# Reading a nanobody interface on an OB fold

How does a binder grip a surface rich in charged and polar groups that water already serves well? Each group it buries needs a replacement partner, and each nonpolar patch needs a close fit. That is the problem for a 115-residue nanobody facing our target, an Ssb-like OB fold single-stranded DNA binding protein from the TACK group.

Target sequence: MSDIKEGDNEINIEAEVVEKSYAREVRSKYGRVLMVADATLKDETGKITMTLWNEQVKQVMVGDKVKIENGYAKSFRNILQLSTGKYGKLTVI

Starting nanobody: QLQLVESGGGLVQAGGSMRLSCAASRNIIDLGMGWHRQAPGKQRELVAKIFGDYTIYADSVKGRFTISRDNTKNTVYLQMNSLKVEDTAVYYCAASYPGEPRTYWGQGTQVTVSS

Modelled complex:
Amino acid sequence: MSDIKEGDNEINIEAEVVEKSYAREVRSKYGRVLMVADATLKDETGKITMTLWNEQVKQVMVGDKVKIENGYAKSFRNILQLSTGKYGKLTVI
Amino acid sequence: QLQLVESGGGLVQAGGSMRLSCAASRNIIDLGMGWHRQAPGKQRELVAKIFGDYTIYADSVKGRFTISRDNTKNTVYLQMNSLKVEDTAVYYCAASYPGEPRTYWGQGTQVTVSS
């Protein structure tokens, strides 16, 4: 986890969810309402913020372990953020 | 505050069946709920989770365990069939409101599978 940098893709990690924000609604560029929340993931090497979208917000609880397959990382306002996007997968394990 | 109370644990022989119950102190219609377990010396792991019409199972329990709920009784169940010694653990009920950060946990119920 601690080796993840902005622009990395094909990220595969397992981590614990130690924090989660309140969900909020945002609008897509097509006008659809999306549900979004931020989760803090932790492993032995550190923490990263993950953006959760739609059903992921409902699926993920604080205290869960999650597996991320084919994730990507980019920064938003100087905070590195992990996401599955369209092509990645989040699994609660 | 939401309170969760597990029941139904105990001792069972391998190959046997057992049903766990988790009673919630509030309406569960809009809750995500699930079961986790922790064996001695191991990390807590997901067993099953239910929200709306969707269910999720750990690979180790697929085909053997079934999560269900009864909204009129504010109760979630875990039916455990074909039990194995490796299913021995403390089983915890967990719940969260999907848009909120907090997870509520029960105190756990012991399941012991003897060979």

Nothing here is measured: structures and binding effects alike are computed predictions. Each design is made from the best so far, called the parent, and mutations are always in the binder. Numbering runs sequentially along each chain, without an antibody scheme.

## The edge of CDR2

What verdict would you give Y54E? Favourable; predicted binding goes up, and this design becomes the parent. The starting nanobody cannot be placed reliably on the target, whereas this one can. Yet the new CDR2 glutamate has no consistent partner, so contacts do not explain the gain.

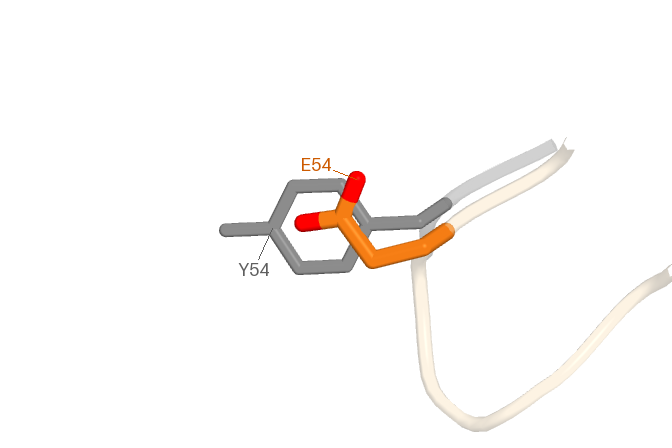
Y54E is shown with the old side chain gray and the new one orange; target residues, blue in these close-ups, are too distant to appear here. Each close-up shows one of several predicted models, with close polar atoms joined by dashes; a bond that most other predictions lack is treated as absent in the text.

## CDR3 and CDR1

With P101T, does the binder become less sticky? Yes, it is predicted to be far less sticky. In the parent, this CDR3 proline rests against target K20 and Y22; with threonine, no dependable binding arrangement emerges. Proline stiffens a loop and offers a nonpolar ring to an aromatic neighbour, and losing either property could matter.

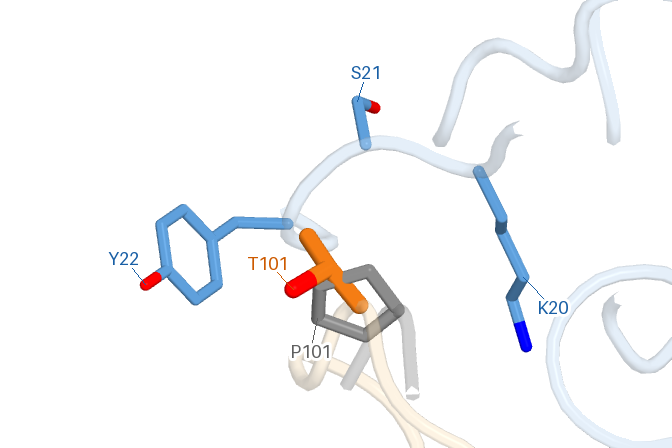
P101T is shown beside target K20, S21 and Y22.

Is G32T+S96I worth pursuing? No, it is expected to bind far worse. Binder G32 in CDR1 only grazes target M61, while binder S96 in CDR3 lies against it. With both enlarged, the nanobody has no settled placement. Crowding around the methionine is plausible, but this pair alone cannot tell us which mutation is responsible.

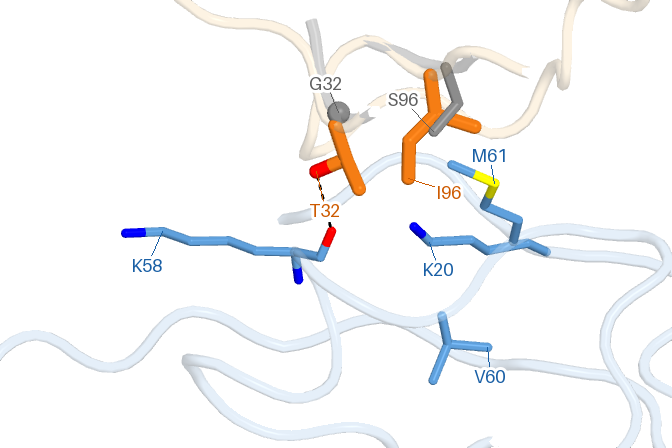
G32T+S96I is shown with target K20, K58, V60 and M61.

Relative to the parent, would G32W be expected to raise or lower binding? Lower it, most likely by a lot. Glycine's faint touch on target M61 gives way to an uncertain complex. We have exchanged the smallest residue for the largest, and there is probably no room for an indole ring.

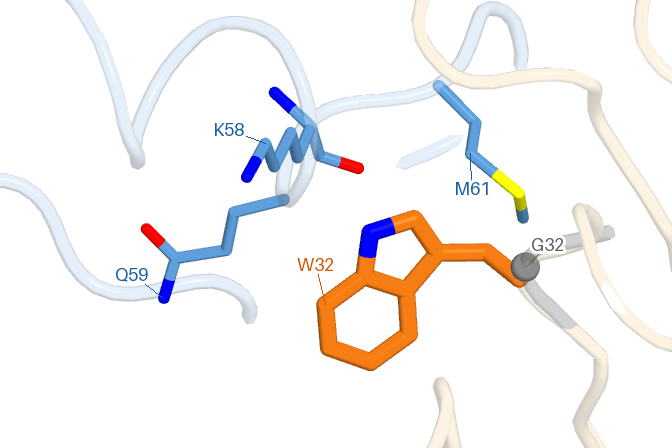
G32W appears with target K58, Q59 and M61.

What happens if we go with L31I+G99S? Predicted binding gets much weaker. Binder L31 has no lasting target contact, while binder G99 forms a backbone-to-backbone hydrogen bond with target A23. The mutant cannot be positioned reliably. Isoleucine branches closer to the backbone than leucine, and serine is less flexible than glycine, so either might reshape its loop.

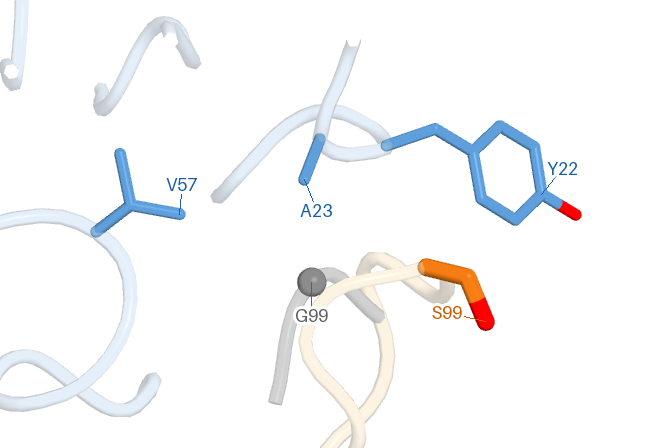
G99S is shown near target Y22, A23 and V57.

How would you judge G32T alone? Very favourable; modelled binding rises sharply, and we carry the mutation forward with Y54E. Where glycine merely brushes target M61, threonine packs against it and hydrogen-bonds to the backbone of target K58. A hydroxyl and a methyl seem well matched to a spot where polar backbone adjoins a greasy side chain.

Elsewhere, binder P98 gains contact with target K58, while binder H36 loses its hydrogen bond to target D64. Because G32T helps on the same parent where G32T+S96I hurts, that earlier loss points to S96I, alone or in combination with the threonine.

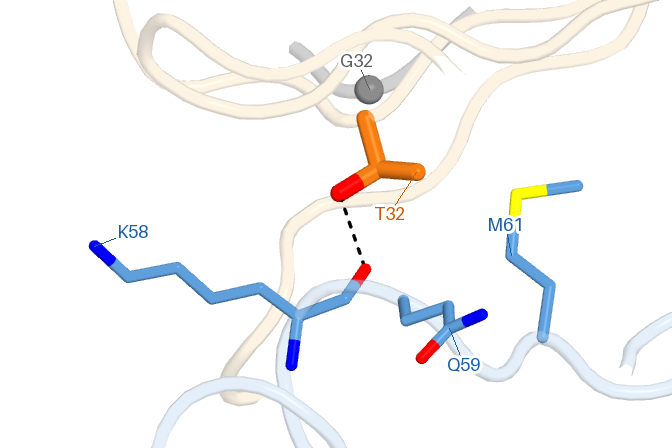
G32T is shown among target K58, Q59 and M61.

## Around the target's helix and the loop that follows

Does E54F+T103A make the binder less sticky? No, it is predicted to be about equally sticky, so the parent stays. Binder E54 now sits near the like-charged target E55; phenylalanine removes that pairing but hardly reaches the target residue. In CDR3, alanine trades threonine's hydrogen bond to the target V62 backbone for packing against target M61 and V62. Binder P101 also picks up target S21. Gains and losses may cancel, or each may be small.

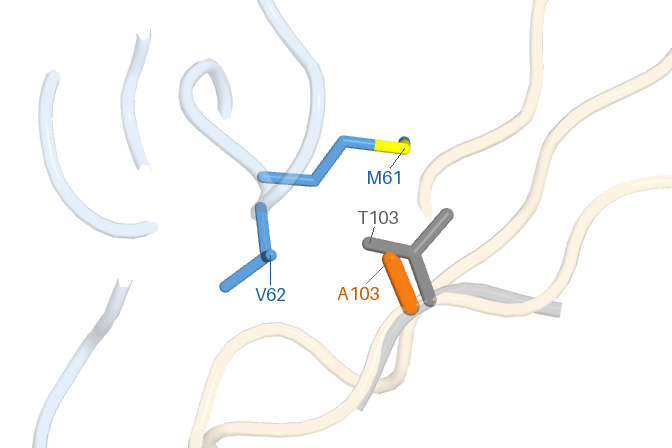
T103A appears beside target M61 and V62.

Would you pursue I56G? No, computed binding is far worse. The parent's CDR2 isoleucine leans on target V92, a natural meeting of aliphatic side chains. With glycine, no convincing complex forms, perhaps because that contact disappears and the backbone also loosens.

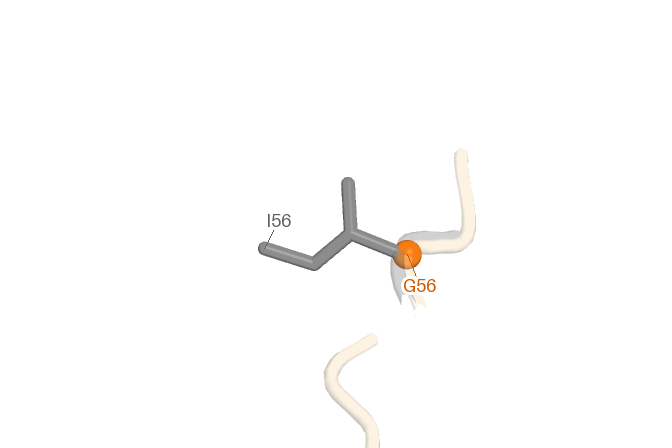
I56G is shown with the old binder laid onto the new pose and no target residue near enough to draw.

Should we expect F51L to raise or lower binding? Lower it, most likely. This CDR2 phenylalanine spans K58 and Q59 in the target's helix, whereas leucine keeps only K58. Even polar side chains have nonpolar stems, and a broad ring probably covers them better.

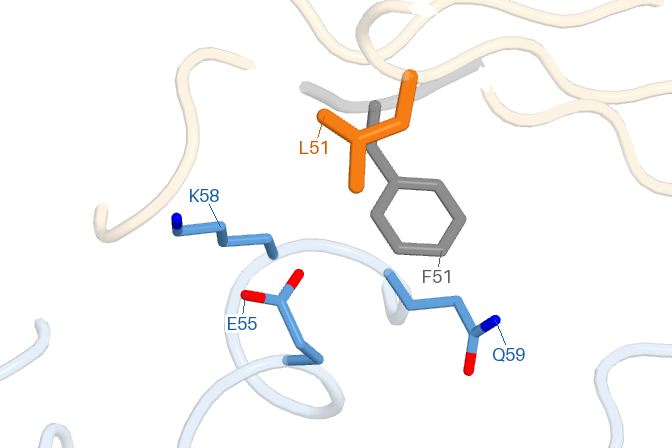
F51L is shown with target E55, K58 and Q59.

What does A94V+G99S do to binding? It improves in the prediction, and both mutations join the parent. At the base of CDR3, alanine scarcely reaches target M61, while valine sits against it. Binder S99 keeps glycine's backbone hydrogen bond with target A23, and binder L46 loses contact with target I93.

Better burial of the methionine is an attractive explanation, but neither mutation is tested alone. G99S is evidently tolerable here, which casts suspicion on L31I in the earlier pair, although the parent has since changed.

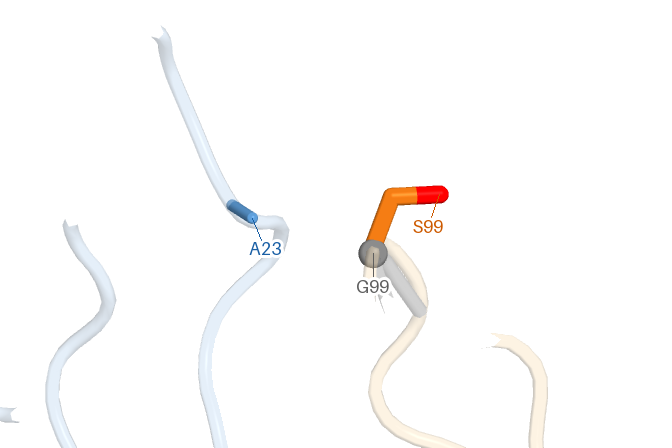
G99S appears next to target A23.

What is your verdict on T32S? Unfavourable; predicted binding goes down. Serine preserves the hydrogen bond to the target K58 backbone but gives up packing on target M61, suggesting that threonine's methyl contributes in its own right. Binder F51 also loses target Q59. New packing of binder Q43 on target K65, and of binder K49 on target M61, does not make up the difference.

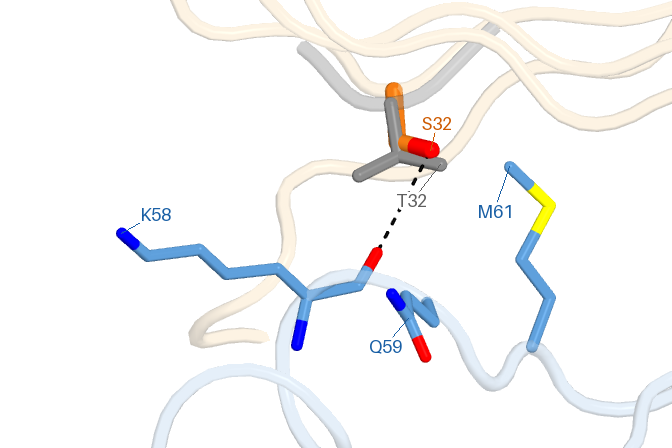
T32S is shown with target K58, Q59 and M61.

## Across the CDR2 and CDR3 faces

With K49T, is the binder less sticky? Yes, far less, as modelled. This CDR2 lysine makes a salt bridge with target D64 and a hydrogen bond to the backbone of target Q59. Threonine is uncharged and probably too short to reach these partners, and the nanobody's position becomes uncertain.

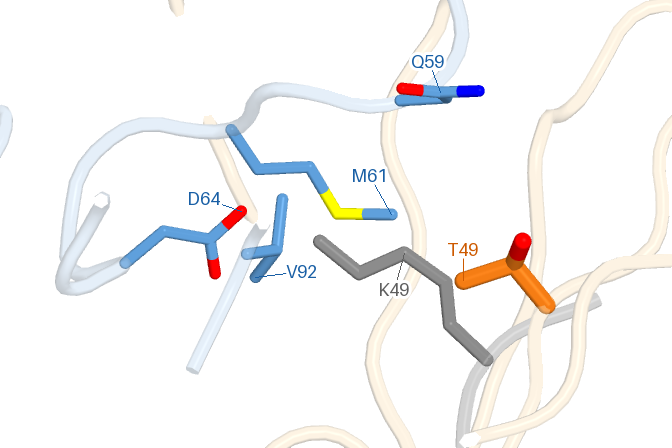
K49T appears with target Q59, M61, D64 and V92.

Is E100W worth taking further? No, it is predicted to bind far worse. At this CDR3 position, glutamate and tryptophan both lie against target Y22, and binder K49 even gains contact with target M61. The contacts leave this loss unexplained, but it shows that placing one aromatic ring beside another guarantees nothing.

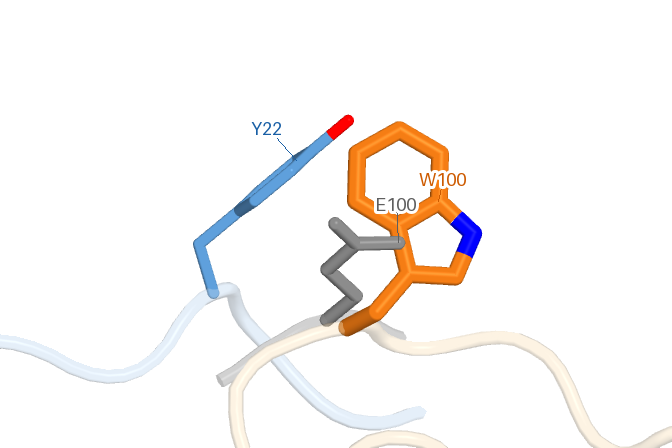
E100W is shown beside target Y22.

Would P98G be expected to move binding up or down? Down, most likely. The hydrogen bond from this CDR3 residue's backbone to target K20 survives, but proline's packing against target K58 goes. Glycine may also make the loop more costly to hold in its bound shape.

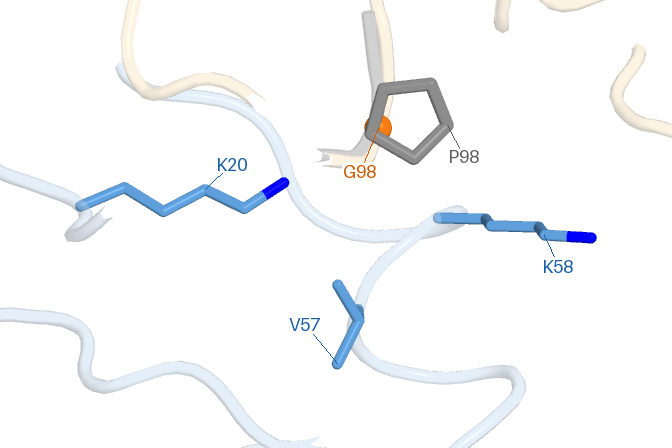
P98G appears with target K20, V57 and K58.

What happens if we choose K49Y? Computed binding gets much weaker. The lysine's links to target D64 and Q59 give way to a complex with no trustworthy geometry. Tyrosine offers more reach than threonine, and both offer a hydroxyl, yet neither substitutes. Their shared lack of positive charge is a likely cause, though shape may matter too.

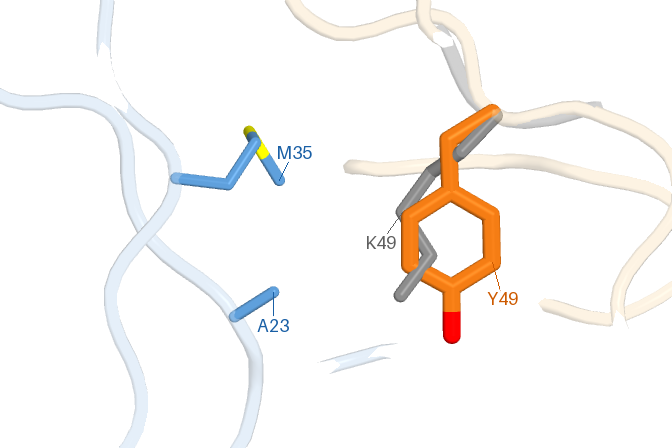
K49Y is shown with the old binder laid onto the new pose, alongside target A23 and M35.

How would you rate E54F+S96E? Strongly unfavourable; predicted binding falls steeply. In this parent, binder E54 has no steady partner and binder S96 rests on target M61; the mutant has no reliable placement. Since E54F appears in an earlier neutral pair, we might suspect the larger, charged residue beside the methionine. That fits the concern about S96I, but S96E is not isolated.

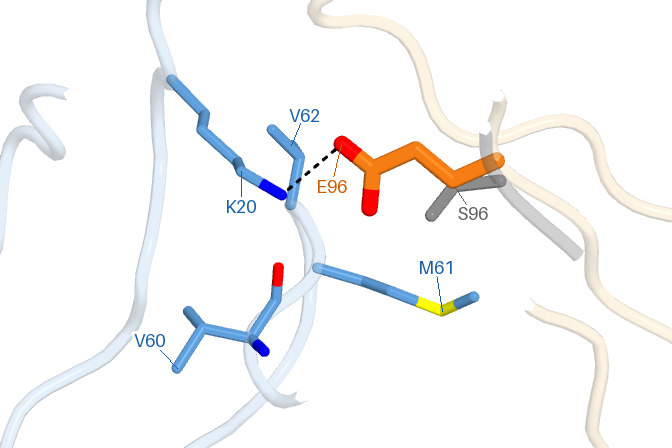
S96E appears with target K20, V60, M61 and V62.

## The whole interface

The best design overall is G32T+Y54E+A94V+G99S. It is predicted to bind far better than the start, with moderate confidence in its modelled interface.

Final nanobody: QLQLVESGGGLVQAGGSMRLSCAASRNIIDLTMGWHRQAPGKQRELVAKIFGDETIYADSVKGRFTISRDNTKNTVYLQMNSLKVEDTAVYYCVASYPSEPRTYWGQGTQVTVSS

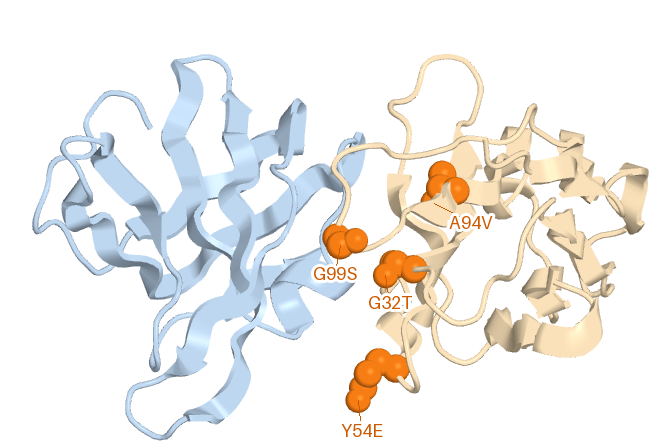
The final complex is shown with the target pale blue, the binder pale orange and the side chains changed by G32T+Y54E+A94V+G99S as orange spheres.

So what does this target want? The predictions favour compact side chains around target M61, supplied by binder T32, V94, S96 and T103. Threonine is the best residue tried at binder position 32, where it combines that packing with a hydrogen bond to the target backbone.

Nearby, they favour a positive lysine at binder position 49 for target D64 and the Q59 backbone, an aromatic ring at 51 across target K58 and Q59, and an aliphatic side chain at 56, which meets target Q59 in the final model. In CDR3, they favour prolines at 98 and 101, a backbone at 99 that pairs with target A23, and glutamate over tryptophan at 100. Binder framework residues Q43, R44 and L46 contact target K65, G63 and V92 respectively, though their importance is untested.

The predictions argue against great bulk at binder position 32, probably against enlarging 96, and against neutralising 49, trimming 51 or 56, or replacing either proline. On this surface, they favour a close fit with polar partners preserved over added size.